The starting design is a nanobody (VHH) paired with a DUF4286 family protein from Ignavibacteriota, and the modelling finds no reliable way to seat it on this target. Every structure and every effect on binding described here is a computed prediction, and none has been measured in a laboratory.

Target sequence: MIRYNVSVSVPQDLVGEWESWMREKHIADVVATGKFISAQLWRVLEPESADSVQFSVEYTAENLAEYEEYRAKYAPALQADHTTIFGTRVTASRRVLSEIQQW

Starting nanobody: EVQLQESGGGLVQAGGSLRLSCAASGRLDLLRRMGWFRQAPGKEREFVAEINWVIGSTYYADSVKGRFTISRDNAKNTVYLQMNSLKPEDTAVYYCAARFYSSPGGYYWGQGTQVTVSS

Structure prediction before any mutation:
């Protein structure tokens, strides 16, 4: 299993808009690519930040090839949508993880 | 290339109903969303309704929620807009629109179909 993690920092005044857009439009478009078997949106409770709320978006791909196809074919348009709406005030970082073991 | 062909526009009295259709043809791989925008004389083109082509989730402008319903027929590559309880303010040219995963930020547009709602 491959985990695609998007860590997002959202200024307090944009949280409502960002969360609604993610739940109602963006995550649906990512799932619709067929490259992920599941998606989860998490609010980070610790550590806290005074000026922003941290979120974690967790996509699970069956294997690395599915993620790589997502990155090559689908990700540019979807990331451009996010940047168009939120600009540089909402920041994101990304990790790709390979599962070692599940308990 | 993608072609979008609208039909179903016309003249209707306030309170009436119309159903618009938009058939898509050409290269439809990576089709992401289809929907409707409208443009009244002297105004900017505005969003009306949209459907995610793959999973079927729908979105509506606030001004049409509860009155308009978007749907699709994947076998015919066709999207529909059922417009009920029409008001004179709904008078506009209605444009079919399509977005693809392969084209960041861009829409493909139909030619438009006139909807006129008389009081």
């Amino acid at each position: 299993m491959i985990r695609y993690n998007v860590s997002v920092s959202v200024p307090q005044d944009l949280v409502g808009e960002w969360e609604s857009w993610m739940r109602e439009k963006h995550i649906a478009d990512v799932v619709a690519t067929g490259k992920f078997i599941s998606a989860q949106l998490w609010r980070v409770l610790e550590p806290e930040s005074a000026d922003s709320v941290q979120f974690s978006v967790e996509y699970t791909a069956e294997n690395l090839a599915e993620y790589e196809e997502y990155r090559a074919k689908y990700a540019p348009a979807l990331q451009a949508d996010h940047t168009t709406i939120f600009g540089t005030r909402v920041t994101a970082s990304r990790r790709v993880l390979s599962e070692i073991q599940q308990w | 290339e993608v072609q979008l062909q609208e039909s179903g526009g016309g003249l209707v009295q306030a309170g009436g109903s119309l159903r618009l259709s938009c058939a898509a043809s050409g290269r439809l791989d990576l089709l992401r969303r289809m929907g409707w925008f409208r443009q009244a004389p002297g105004k900017e083109r505005e969003f009306v309704a949209e459907i995610n082509w793959v999973i079927g989730s729908t979105y509506y402008a606030d001004s049409v929620k509860g009155r308009f319903t978007i749907s699709r027929d994947n076998a015919k590559n066709t999207v529909y807009l059922q417009m009920n309880s029409l008001k004179p303010e709904d008078t506009a040219v209605y444009y079919c629109a399509a977005r693809f995963y392969s084209s960041p930020g861009g829409y493909y547009w139909g030619q438009g179909t006139q909807v006129t709602v008389s009081s």

Residues are numbered sequentially along each chain, not by an antibody scheme, and CDR1, CDR2 and CDR3 are the nanobody's binding loops. Each mutant makes one replacement in the template, the best design so far, which is initially the starting nanobody.

## Mutant 1: L30Y

Replacing Leu30 in the binder's CDR1 with tyrosine lowers predicted affinity. A branched aliphatic side chain becomes a larger ring with a hydroxyl, but neither version of the nanobody docks reliably, so no contact can explain the difference.

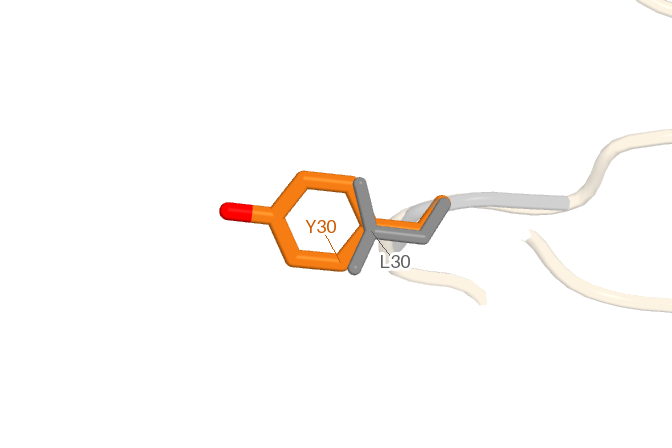
L30Y with the old binder laid onto the new pose, the old side chain gray and the new one orange; target residues, blue in these close-ups, are too distant to appear here. In every panel, a dashed line is a polar contact in that particular model; the text follows the consensus of the predictions, so the two can differ.

## Mutant 2: L30D

Aspartate in place of the same leucine is disfavored by the calculation. It brings a short, negatively charged side chain to a hydrophobic position. The binder's placement stays uncertain, leaving the cause open.

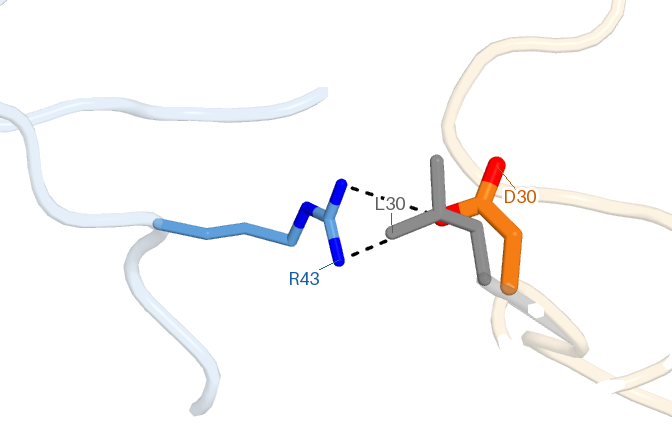
L30D near target Arg43, with the old binder laid onto the new pose.

## Mutant 3: Y59E

Changing Tyr59 in CDR2 to glutamate is predicted to impair binding. A flexible acid offers less packing surface than an aromatic ring, although without a dependable pose for either design, that loss cannot be tied to a target residue.

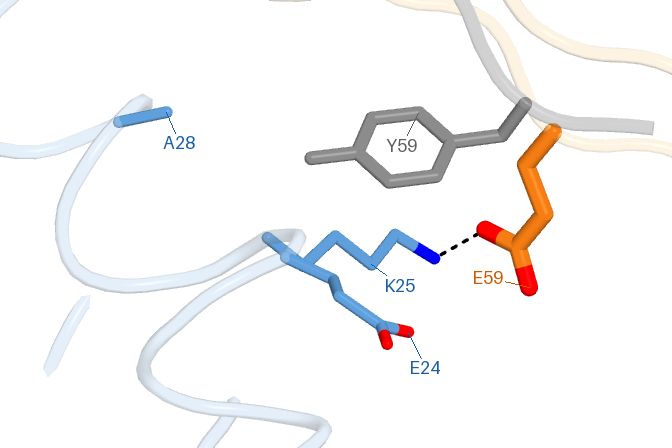
Y59E with target Glu24, Lys25 and Ala28.

## Mutant 4: I55E

With glutamate replacing Ile55 in CDR2, predicted affinity is lower. Exchanging a hydrophobic side chain for a charged one leaves the binding arrangement unresolved, so there are no contacts to compare. The starting design remains the template.

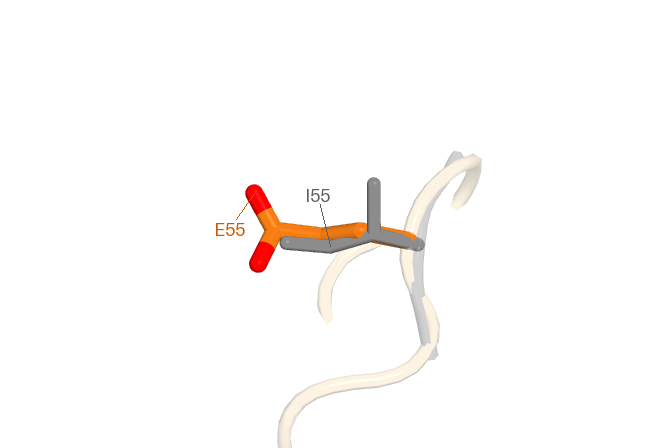
I55E with the old binder laid onto the new pose and no target residue near enough to draw.

## Mutant 5: L30I

The calculation disfavors isoleucine in place of CDR1 Leu30. These isomers are similarly hydrophobic, but isoleucine branches closer to the backbone. Since tyrosine and aspartate also fall short, leucine's particular shape may matter, though no trustworthy complex is available to show how.

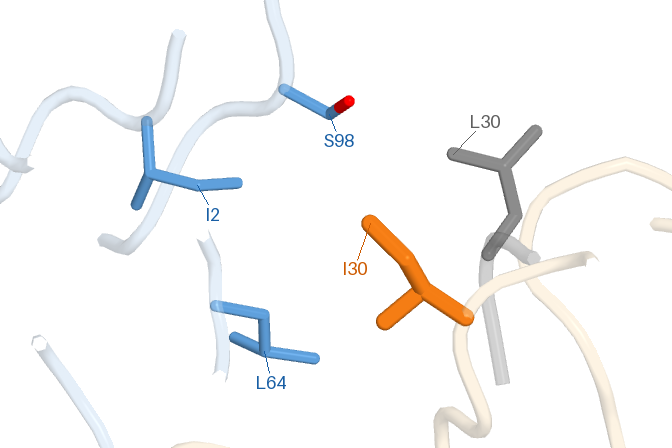
L30I with target Ile2, Leu64 and Ser98, the old binder laid onto the new pose.

## Mutant 6: R32F

Replacing Arg32 in CDR1 with phenylalanine raises predicted affinity. The previously unplaced nanobody now takes up a defined position, with the new ring resting against Asp29 in a target helix. An arginine might seem the natural partner for an aspartate, but a flat, fairly rigid ring apparently fits this surface better than a long, flexible cation. R32F is carried into the template.

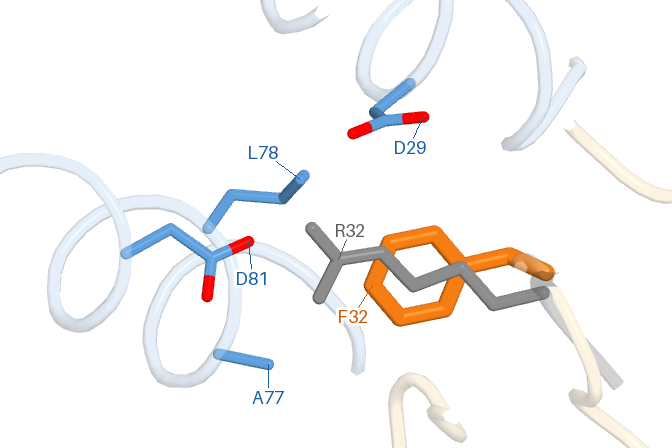
R32F with target Asp29, Ala77, Leu78 and Asp81.

## Mutant 7: E50Q

Glutamine in place of Glu50 in CDR2 is predicted to impair binding severely. In the template, Glu50 forms a salt bridge with target Lys25, whereas the mutant cannot be placed with confidence. Glutamine keeps nearly the same size and shape but is neutral, which points to the negative charge as the important feature.

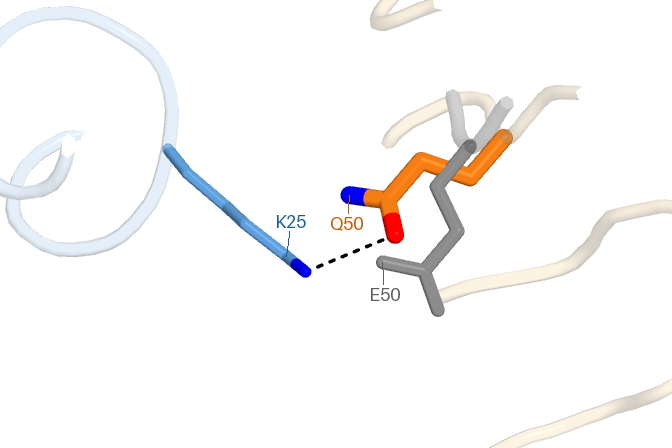
E50Q beside target Lys25.

## Mutant 8: F32K

When the binder's Phe32 becomes lysine, predicted affinity is much lower. The ring that lies against target Asp29 is removed, and the defined pose goes with it. Lysine and arginine both fare worse than phenylalanine here, suggesting that a positive charge cannot stand in for the ring's packing.

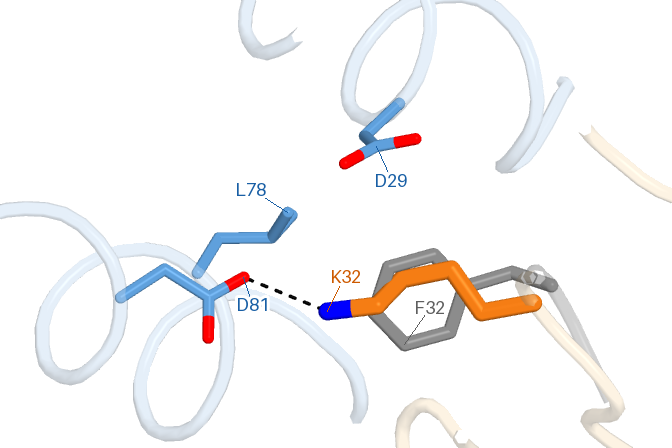
F32K with target Asp29, Leu78 and Asp81.

## Mutant 9: N52W

Exchanging Asn52 in CDR2 for tryptophan is strongly disfavored by the calculation. The asparagine hydrogen-bonds to target Asp29, while the tryptophan mutant has no settled position. A bulky indole probably cannot reproduce the small amide's bonding geometry, and it may also crowd the helix.

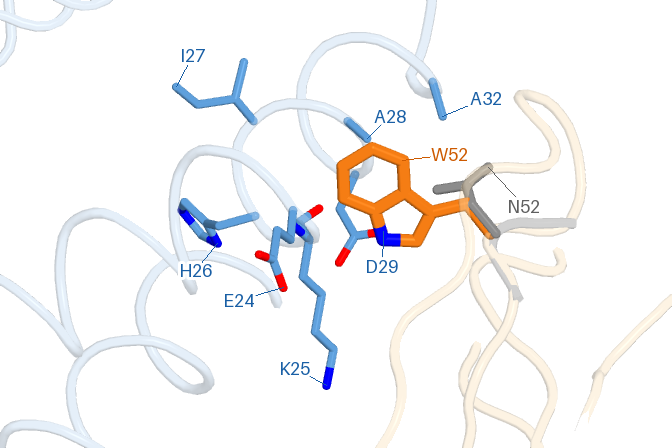
N52W laid onto the template's pose, with target residues including Lys25, Ala28, Asp29 and Ala32.

## Mutant 10: Y101I

Replacing Tyr101 in CDR3 with isoleucine lowers predicted affinity sharply. The tyrosine hydrogen-bonds to the backbone of target Asp29 and nestles against Thr33, Tyr74 and Leu78, linking both helical stretches of the site. With isoleucine, the docking becomes unreliable. The smaller side chain lacks both the hydroxyl and the ring's reach, and either loss could be responsible.

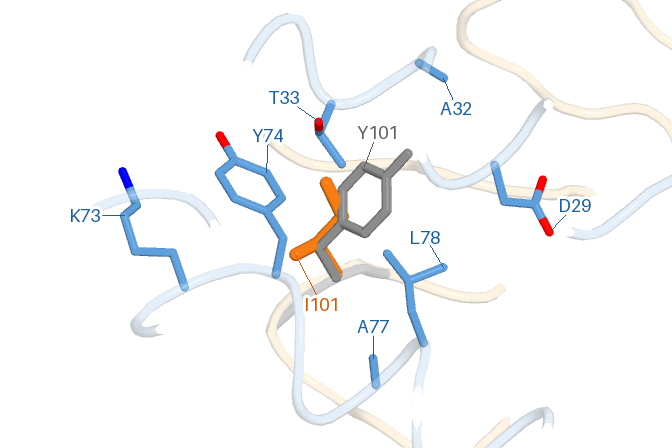
Y101I laid onto the template's pose, with target residues including Asp29, Thr33, Tyr74 and Leu78.

## Mutant 11: I55D

Aspartate in place of CDR2 Ile55 is predicted to impair binding. Isoleucine covers target Ala28 and Ala32, but aspartate reaches only Ala32, and a carboxylate is probably a poor neighbor for alanine methyl groups.

Elsewhere, binder Arg33 stops packing against target Lys25 and Asp29, and binder Tyr59 loses contact with Glu24. A new hydrogen bond from binder Arg99 to the backbone of target Ala77 evidently does not compensate.

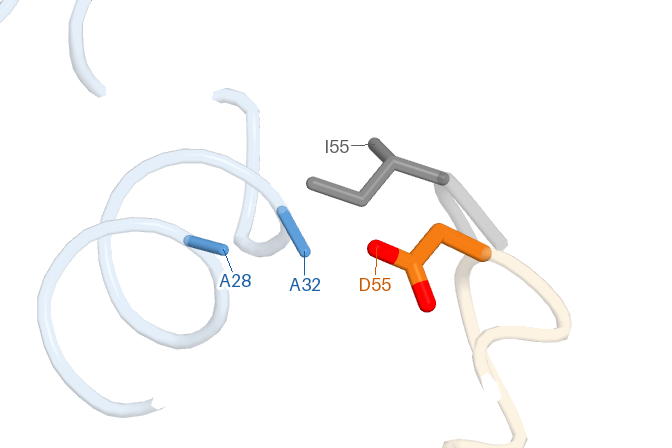
I55D with target Ala28 and Ala32.

## Mutant 12: V54I

Changing Val54 in CDR2 to isoleucine is favored by the calculation. Both side chains sit against target Ala32, and the extra carbon may fill the space there more snugly. Binder Arg99 also gains a hydrogen bond to the backbone of target Ala77, but the disfavored I55D mutant has that bond too, so it is a doubtful explanation alone. The template now carries R32F and V54I.

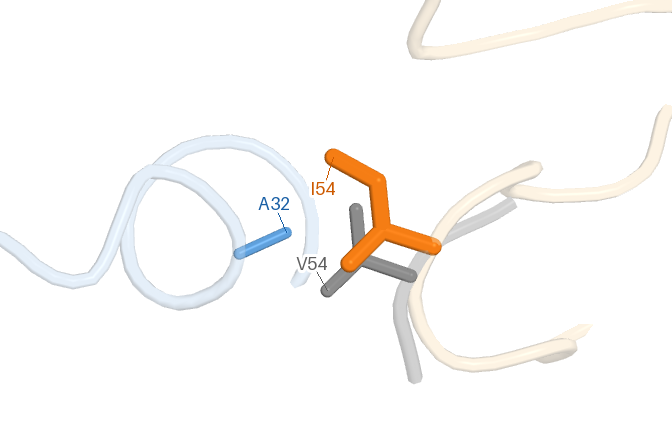
V54I beside target Ala32.

## Mutant 13: P104G

With glycine replacing Pro104 in CDR3, predicted affinity is lower. Proline lies against target Pro76 and Ala77, whereas glycine only grazes these residues and Ala80. Removing the ring takes away nonpolar surface and probably loosens the loop. Binder Phe32 gains contact with target Ala77, but binder Arg33 no longer packs against Lys25 and Asp29, nor binder Ile55 against Ala28.

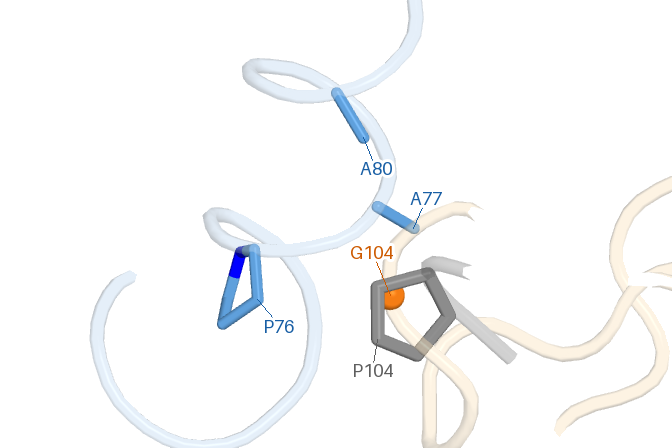
P104G with target Pro76, Ala77 and Ala80.

## Mutant 14: E50N

The calculation heavily disfavors asparagine in place of the binder's Glu50. The salt bridge to target Lys25 is lost, and no convincing pose remains. Asparagine is both shorter and neutral, but because glutamine also fares badly at full length, the missing charge is the likeliest shared cause.

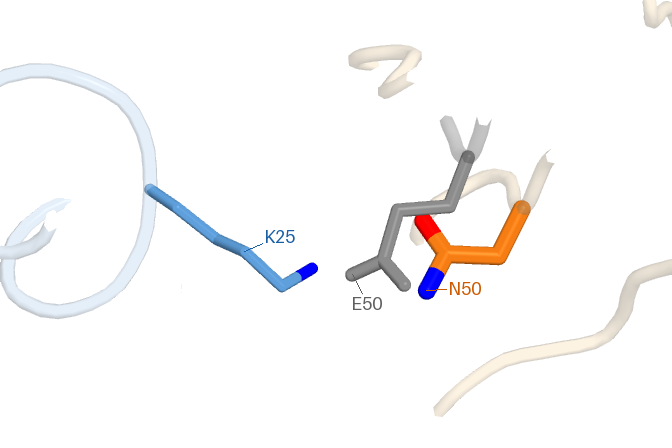
E50N beside target Lys25.

## Mutant 15: R99N

Replacing Arg99 in CDR3 with asparagine is predicted to improve binding greatly. The arginine forms a salt bridge with target Asp81 and a hydrogen bond to the backbone of Ala77, yet the asparagine makes no lasting target contact. Binder Phe32 shifts its packing from target Leu78 to Ala77, binder Arg33 stops packing against Lys25 and Asp29, and binder Glu50 comes near the similarly charged Asp29.

These contacts do not explain the gain. A smaller, neutral residue might ease crowding or repulsion near binder Arg33, but that is conjecture. R99N joins the template.

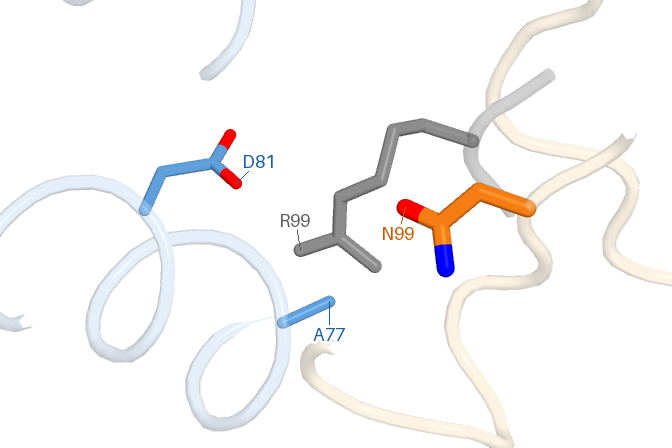
R99N with target Ala77 and Asp81.

## Mutant 16: F32L

Leucine in place of the binder's Phe32 gives a far lower predicted affinity. The ring presses against target Asp29 and Ala77, while leucine merely brushes Ala77 and Asp81. Binder Ile54 also loses its contact with target Ala32, although binder Arg33 gains a salt bridge to Asp29 and binder Glu50 now packs against Lys25. Taken with arginine and lysine, leucine suggests that this position depends on the ring's size and flatness, beyond simple hydrophobicity. Phe32 stays.

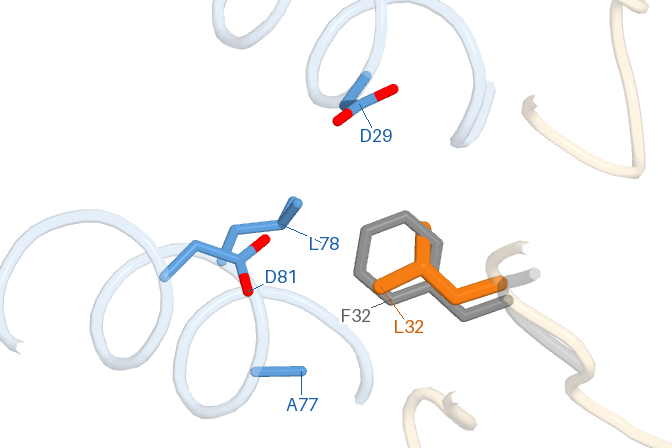
F32L with target Asp29, Ala77, Leu78 and Asp81.

## The final design and the target's preferences

The best design combines R32F, V54I and R99N. Its predicted affinity is far higher than that of the starting nanobody, and its interface is modelled with confidence.

Final nanobody: EVQLQESGGGLVQAGGSLRLSCAASGRLDLLFRMGWFRQAPGKEREFVAEINWIIGSTYYADSVKGRFTISRDNAKNTVYLQMNSLKPEDTAVYYCAANFYSSPGGYYWGQGTQVTVSS

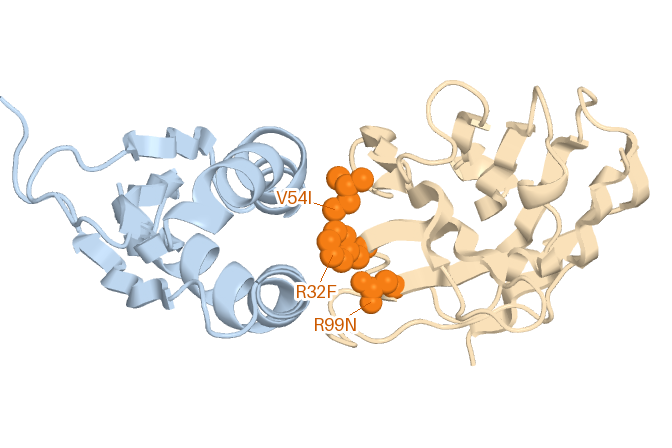
The whole final complex, with the target pale blue, the binder pale orange and the side chains that differ from the start shown as orange spheres.

The predictions favor a binder that spans the target's helical surfaces from Lys25 to Thr33 and from Lys73 to Asp81. Aromatic side chains are preferred at binder positions 32 and 101, with phenylalanine against target Asp29 and Ala77, and tyrosine against Thr33, Tyr74 and Leu78. The favored polar anchors are a negative charge at position 50, paired with target Lys25, and a small amide at 52, hydrogen-bonded to Asp29.

Around this core, the calculations favor nonpolar packing, with binder Ile54 and Ile55 on target Ala32, and binder Pro104 on Pro76 and Ala77. They also favor keeping binder Leu30 and Tyr59, which in the final model rest on target Tyr74 and Lys25, respectively. At position 99, short, neutral asparagine is preferred to arginine, even at the cost of a salt bridge.

The predictions argue against acids at binder positions 30, 55 and 59, tyrosine or isoleucine at 30, and glycine at 104. They weigh most heavily against neutralizing Glu50, putting a bulky tryptophan at 52, or giving up the aromatic side chain at 32 or 101.